# Designing a nanobody against YoeB

The target is the bacterial putative mRNA interferase YoeB.

Target sequence: MKYIIEFEAKAIEDLAKLKKSGNKALITKIERLLLEIAEHPTVGTGQVEALKGILSGYWSRRIDKFNRIIYTIEEEIVTVTIISAKGHYGDKW

Starting nanobody, numbered sequentially along the chain: QVQLQESGGGLVQAGGSLRLSCAASGSTLFIIGVGWYRQAPGKQRELVAHSLNSHNLNYADSVKGRFTISRDNAKNTVYLQMNSLKPEDTAVYYCNADKMLFLGDDEDYWGQGTQVTVSS

The two are predicted to dock like this:
Amino acid sequence: MKYIIEFEAKAIEDLAKLKKSGNKALITKIERLLLEIAEHPTVGTGQVEALKGILSGYWSRRIDKFNRIIYTIEEEIVTVTIISAKGHYGDKW
Amino acid sequence: QVQLQESGGGLVQAGGSLRLSCAASGSTLFIIGVGWYRQAPGKQRELVAHSLNSHNLNYADSVKGRFTISRDNAKNTVYLQMNSLKPEDTAVYYCNADKMLFLGDDEDYWGQGTQVTVSS
Repeated sequence: MKYIIEFEAKAIEDLAKLKKSGNKALITKIERLLLEIAEHPTVGTGQVEALKGILSGYWSRRIDKFNRIIYTIEEEIVTVTIISAKGHYGDKW
Repeated sequence: QVQLQESGGGLVQAGGSLRLSCAASGSTLFIIGVGWYRQAPGKQRELVAHSLNSHNLNYADSVKGRFTISRDNAKNTVYLQMNSLKPEDTAVYYCNADKMLFLGDDEDYWGQGTQVTVSS
């Protein structure tokens, strides 16, 4: 494990909702993506993307058609902050 | 499994300061929140300070402005800086961590506690 993961309140809410869905394959994929983010936050699966425009400074990994993990990386303190884990923000910004 | 170890407690005169440390070890990935609680003899345990992340901090009214929670993620350590201590701050202080599990219920972990005694 290389990076520490912190969670915003929204991300915790999103994950709780997704866990309650009972979709074990989805939950397993989310865990795998978070493990990748902790080991190598800019490389991996889920169509890794550094976002642009007003979302500059954020990163994205795709969970499925409807959901993405949005996060920030603070290299100086070796920390990733998970901002959200449900929904697709790109069309709204 | 997460193990939490508090340190830094002791005896201090009113008006003094102490810094408590809570070192976390074991499987610390996916800890979603950390906090400090305290329990005085004959009283219920109460929340003192809670950190969801570096920017989401909450304090009990009785310690607000005097106590500061902080994290050193590189060391897996949480601190409680206690300034302007009062005799009513005397208690055993406990570190707490809430860990998210993806399959199953989230888990709580507690340290063994460290005694803080504030004399007049």

All structures and binding outcomes here are computed predictions, with no experimental measurement behind them.

## Step 1: Asn53→Arg + Met100→Lys + Phe102→Gln

Together these changes are predicted to weaken binding greatly, and the starting design stays. There, Asn53 in CDR2 hydrogen-bonds to the backbone of target Phe7. In CDR3, Met100 rests against target Phe7 and Leu15, and Phe102 against Ile27, Glu31 and Leu34. The variant has no reliable pose. Polar side chains probably suit these largely hydrophobic surfaces poorly, but the three effects cannot be separated.

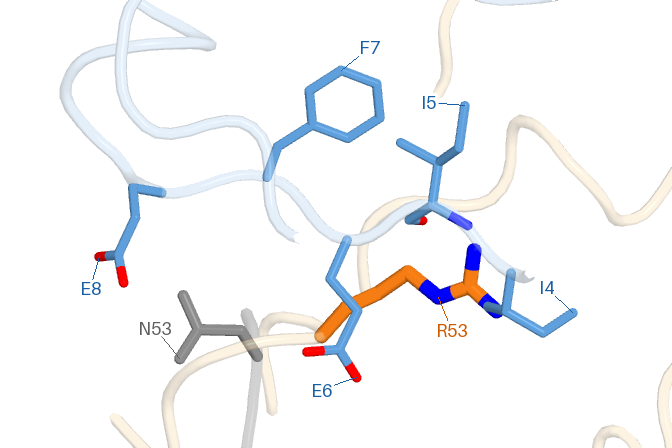
Asn53→Arg laid onto the earlier pose near target Glu6 and Phe7, with the old side chain gray, the new one orange and target residues blue. These views use one predicted model apiece and draw its polar contacts as dashes; the text counts only contacts that most of the models share.

## Step 2: Ser54→Thr

Predicted affinity is essentially unchanged, so the change is not kept. Threonine adds a methyl group while retaining the hydroxyl, and either side chain at this CDR2 position only grazes target Glu6.

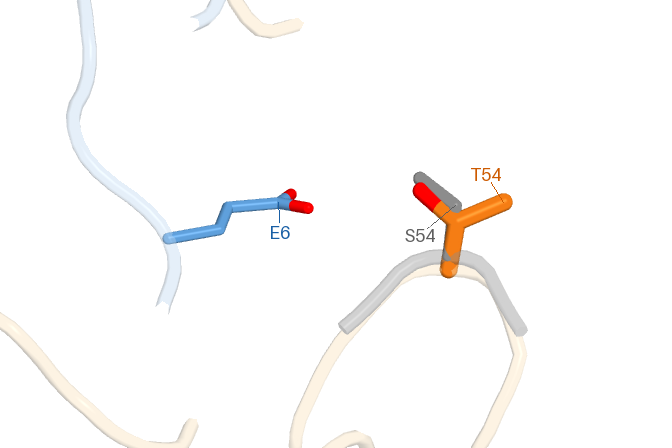
Ser54→Thr beside target Glu6.

## Step 3: Leu29→Ile + Leu52→Ser + Phe102→Tyr

This combination is expected to hurt considerably and is dropped. Leu29 in CDR1 normally touches target Ile5 and Ala38, while Leu52 in CDR2 covers Ala9 and Ile12. Serine offers much less nonpolar surface, and tyrosine adds a hydroxyl to a ring that lay against the target. Either could matter, but no dependable pose emerges to tell.

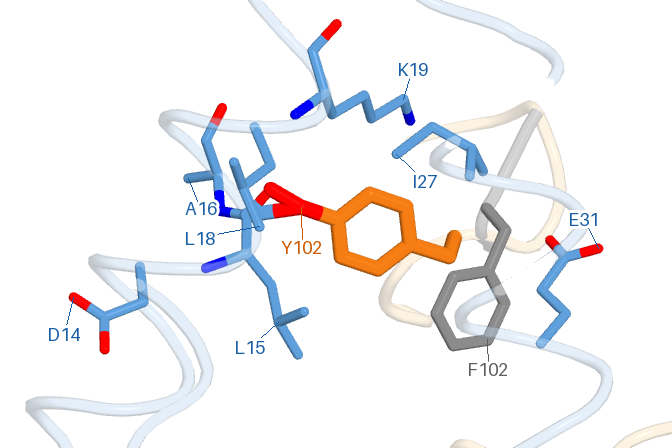
Phe102→Tyr with target residues including Leu15, Lys19, Ile27 and Glu31.

## Step 4: Leu29→Ile + Phe30→Tyr + Gly104→Tyr

Predicted affinity is far lower, and the variant is set aside. The original Phe30 in CDR1 nestles among target Phe7, Leu34 and Leu35, where a hydroxyl might be hard to accommodate. Gly104 in CDR3 only brushes target Lys19, though a bulky replacement could alter the loop. With the new pose uncertain, these remain guesses.

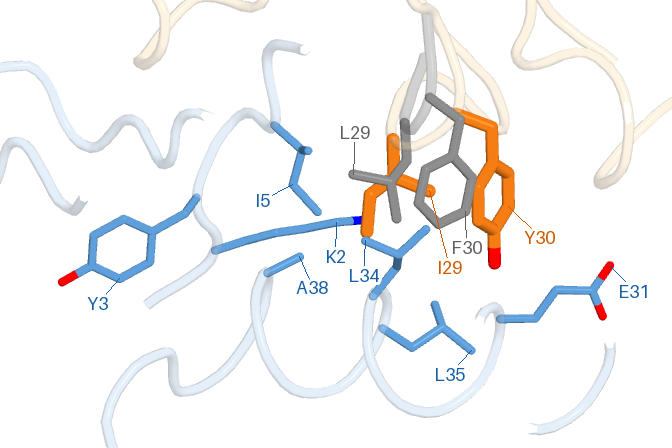
Leu29→Ile + Phe30→Tyr near target Ile5, Leu34, Leu35 and Ala38.

## Step 5: Asn56→Thr + Met100→Arg + Phe102→Leu

These changes are predicted to weaken binding and are not retained. Asn56 in CDR2 has no lasting target contact to lose. Arginine, however, puts a charge where methionine met target Phe7 and Leu15, and leucine is smaller than the ring it replaces. The CDR3 changes are thus likelier causes, although the variant cannot be placed reliably.

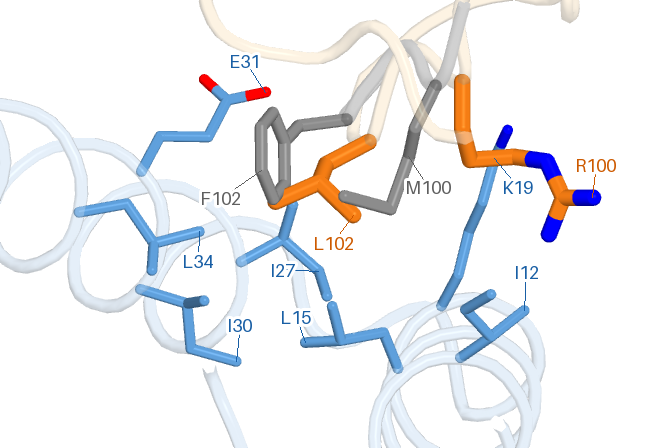
Phe102→Leu + Met100→Arg near target Leu15, Ile27, Glu31 and Leu34.

## Step 6: Asp106→Ala

This single change is expected to hurt badly, so aspartate stays. Asp106 in CDR3 forms a salt bridge with target Lys19, which alanine cannot make. The variant lacks a convincing pose, suggesting that the charge pair helps anchor the loop.

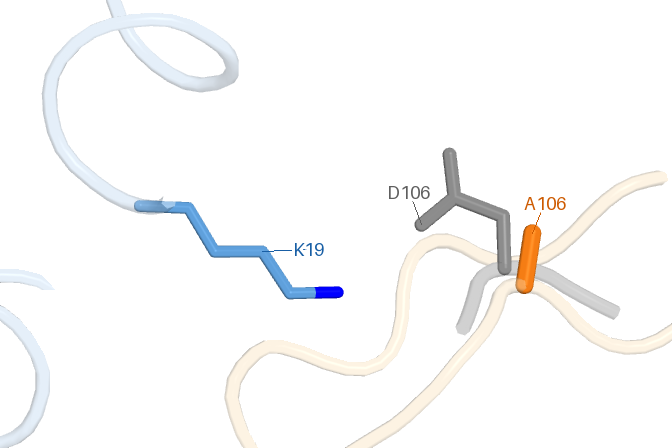
Asp106→Ala beside target Lys19.

## Step 7: Leu101→Ile

Predicted affinity is higher, making this the best design so far. Both residues hydrogen-bond to target Lys19 through their backbone. The differences lie elsewhere in CDR3: Leu103 gains contact with target Ile27, while Met100 loses contact with Phe7. Isoleucine branches closer to the backbone and may favor a better-fitting loop shape.

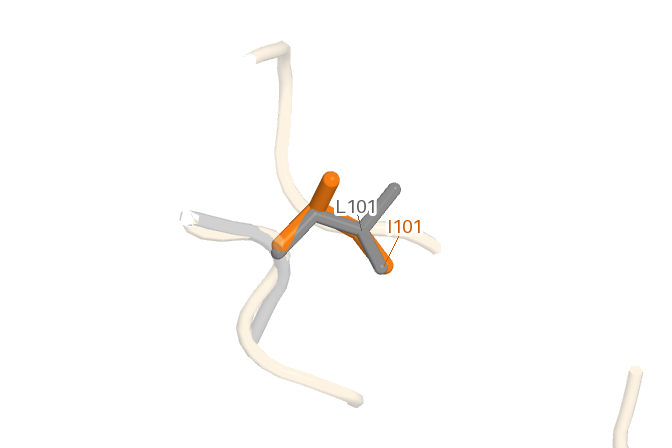
Leu101→Ile, with no target residue close enough to be drawn.

## Step 8: Phe30→Asn + Leu103→Gly

The pair is predicted to weaken binding sharply against the Ile101 design and is discarded. Asparagine puts a small amide where a ring met target Phe7, Leu34 and Leu35. Glycine removes the side chain that lay on target Lys24 and Ile27. Losing nonpolar surface in two loops plausibly explains why no reliable pose remains.

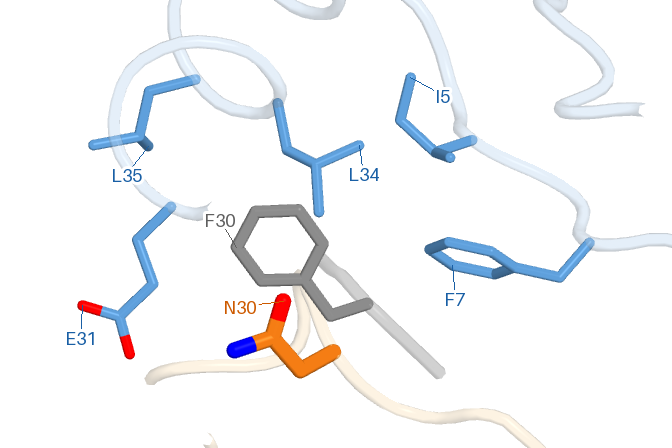
Phe30→Asn near target Phe7, Leu34 and Leu35.

## Step 9: Phe30→Tyr + Ile31→Met + Gly104→Pro

Predicted affinity is much lower, and none of these changes is kept. Tyrosine again adds a hydroxyl at a hydrophobic site. Ile31 in CDR1 only skims target Ile5 and Phe7, and Gly104 skims Lys19, but proline would restrict the CDR3 backbone. The pose is uncertain and no single cause can be identified.

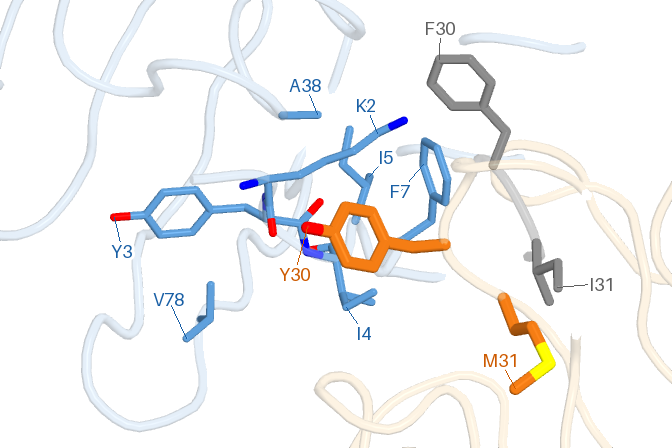
Phe30→Tyr + Ile31→Met laid onto the earlier pose near target Ile5, Phe7 and Ala38.

## Step 10: Met100→Leu

The change is expected to make little difference and is not adopted. Leucine touches target Phe7 where methionine touched Leu15, and binder Gly104 gains a backbone hydrogen bond to Lys19. Meanwhile, framework Arg71 loses its salt bridge with target Glu6, framework Asn73 its hydrogen bond to Thr79, and Phe102 its contact with Ile30. Gains and losses appear to cancel.

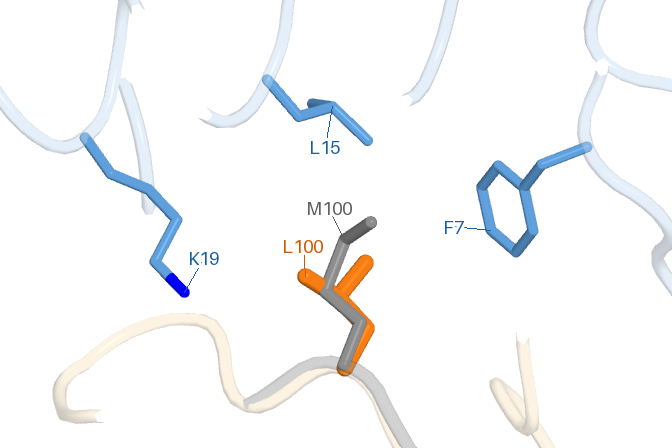
Met100→Leu near target Phe7, Leu15 and Lys19.

## Step 11: Ser54→Thr + Met100→Leu + Asp108→Glu

This combination is predicted to strengthen binding and becomes the best design so far. Thr54 now hydrogen-bonds to target Glu6 through both backbone and side chain, where serine made only glancing contact. Leu100 again trades target Leu15 for Phe7, and Phe102 loses Ile30, but the Arg71 and Asn73 bonds survive. Position 108 in CDR3 has no steady contact before or after.

Thr54 and Leu100 each looked neutral alone, and Glu108 is never tried alone, so the credit belongs to the set.

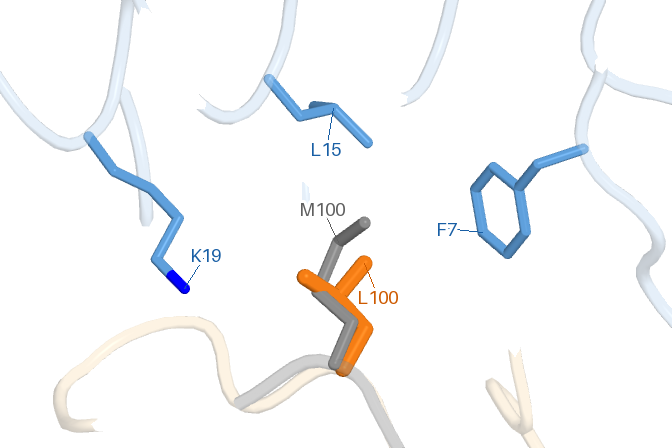
Met100→Leu in the combined variant, near target Phe7, Leu15 and Lys19.

## Step 12: Phe30→Ile + Phe102→Met

These changes are expected to hurt severely and are dropped. Phe30 has been touching target Ile5, Phe7, Leu34 and Leu35, and Phe102 has been covering Ile27, Glu31 and Leu34. Both replacements are hydrophobic, yet no trustworthy pose results, suggesting that shape matters at one or both sites.

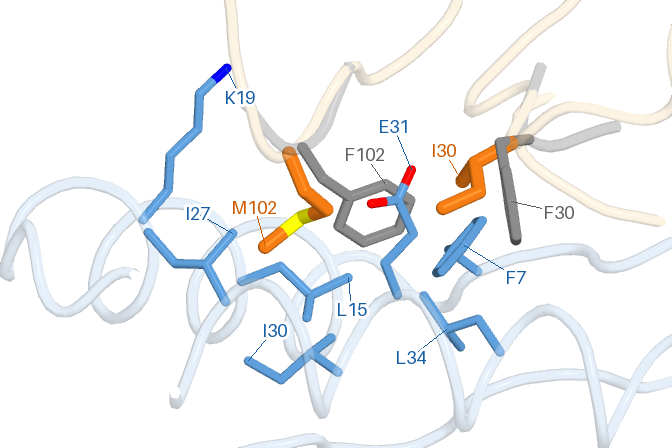
Phe102→Met + Phe30→Ile near target Phe7, Ile27, Glu31 and Leu34.

## Step 13: Phe30→Ile

Predicted affinity is again far lower, so phenylalanine stays. This change alone is enough to leave the pose uncertain. A shorter, branched side chain probably cannot span target Ile5, Phe7, Leu34 and Leu35 as the flat ring does. It also means that step 12 says little about Met102.

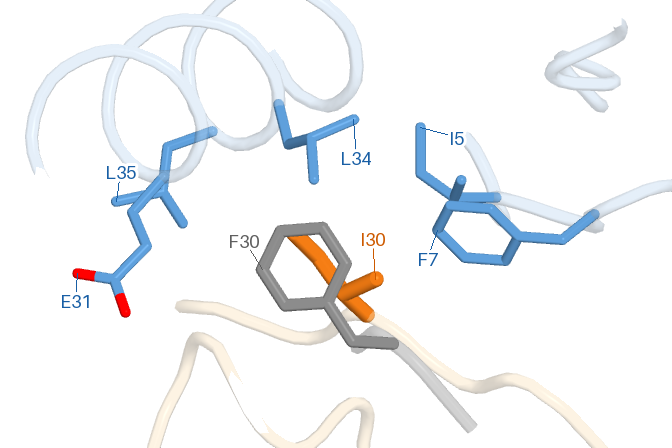
Phe30→Ile near target Ile5, Phe7, Leu34 and Leu35.

## Step 14: Asn58→Ser + Asp98→Lys

The pair is expected to help and is carried forward into the best design so far. Neither position 58 in CDR2 nor position 98 in CDR3 holds a steady target contact, before or after. Binder His55 does gain contact with target Glu74. An indirect effect on loop shape or charge is possible, but the contacts do not explain how the gain arises.

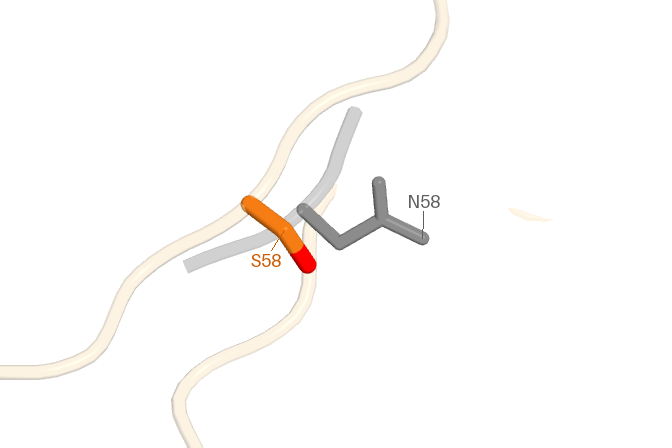
Asn58→Ser, with no target residue near enough to be drawn.

## Step 15: Leu29→Thr

Predicted affinity stays about level, and leucine is retained. Leu29 lies against target Met1, Ile5 and Ala38, whereas the smaller, more polar threonine only brushes Lys2 and Leu35. The lost packing evidently contributes little, in contrast to that of neighboring Phe30.

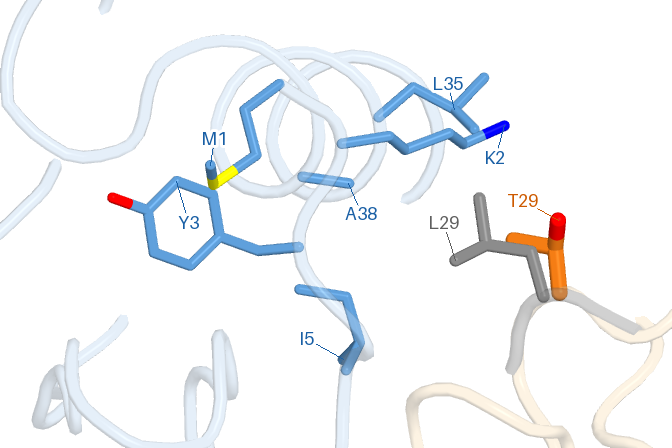
Leu29→Thr near target Met1, Lys2, Ile5, Leu35 and Ala38.

## Step 16: Asn53→Lys

This change is predicted to weaken binding substantially and is not kept. Lysine forms a salt bridge with target Glu8 but gives up asparagine's packing on Glu6 and hydrogen bond to the Phe7 backbone. Binder Phe30 also loses target Ile5, and His55 loses its packing and hydrogen bond with Glu74. The new charge pair seems a poor exchange for a short amide fitted against the target's strand.

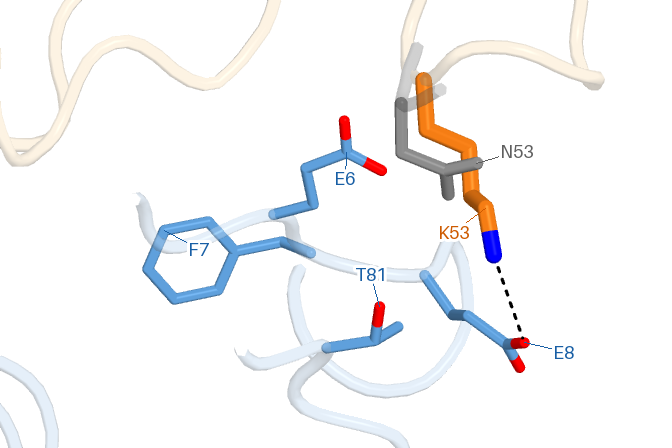
Asn53→Lys near target Glu6, Phe7 and Glu8.

## Step 17: Asn53→Arg + Thr54→Phe

Predicted affinity is much lower, so the best design so far stands. Arg53 lies along target Glu6 and Phe7, but bonds to the backbone of Ile5 instead of Phe7. Phe54 touches target Glu6, Glu8 and Thr81 while forfeiting threonine's hydrogen bonds. The Phe30 and His55 contacts lost in step 16 disappear again, suggesting that long side chains at position 53 disturb the fit, though Phe54 may contribute.

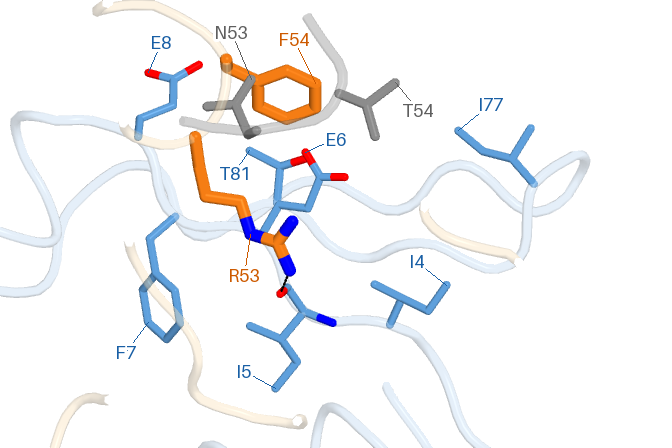
Asn53→Arg + Thr54→Phe near target Ile5, Glu6, Phe7, Glu8 and Thr81.

## The resulting design

The best design overall comes from step 14 and carries Ser54→Thr + Asn58→Ser + Asp98→Lys + Met100→Leu + Leu101→Ile + Asp108→Glu. Its predicted affinity is far higher than that of the starting nanobody, and its interface is modelled with confidence.

Final sequence: QVQLQESGGGLVQAGGSLRLSCAASGSTLFIIGVGWYRQAPGKQRELVAHSLNTHNLSYADSVKGRFTISRDNAKNTVYLQMNSLKPEDTAVYYCNAKKLIFLGDDEEYWGQGTQVTVSS

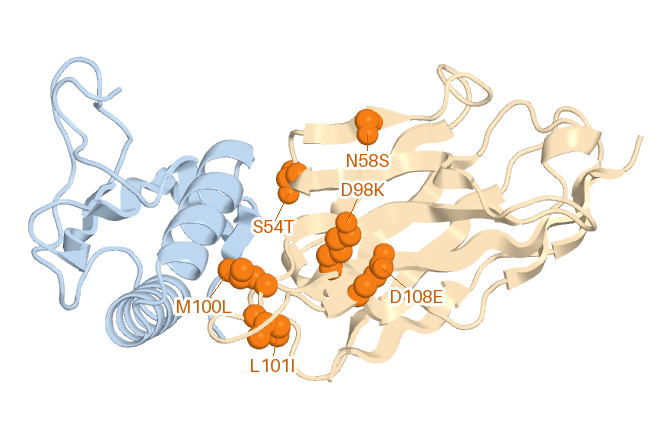
The whole final complex, with the target pale blue, the binder pale orange and side chains that differ from the start as orange spheres.

## What this target wants from a binder

The predictions favor hydrophobic coverage of the target's strand and helices. The clearest case is phenylalanine at binder position 30, against target Ile5, Phe7, Leu34 and Leu35. Phe102, Leu103 and Leu52 extend the coverage, though they are only replaced alongside other changes. Position 100 accepts leucine or methionine, and position 29 tolerates threonine.

They also favor specific polar partners. Binder Asn53 bonds to the backbone of target Phe7, while Thr54, Arg71 and Asn73 surround target Glu6. Target Lys19 pairs with the acidic Asp106 and with the CDR3 backbone, where isoleucine is preferred to leucine at position 101.

The predictions argue against replacing the ring at position 30, removing the charge at 106, or putting a long basic side chain at 53. Less certainly, they disfavor positive charge at 100 and tyrosine or proline at 104. The predicted gains all come from changes that leave the main anchors in place.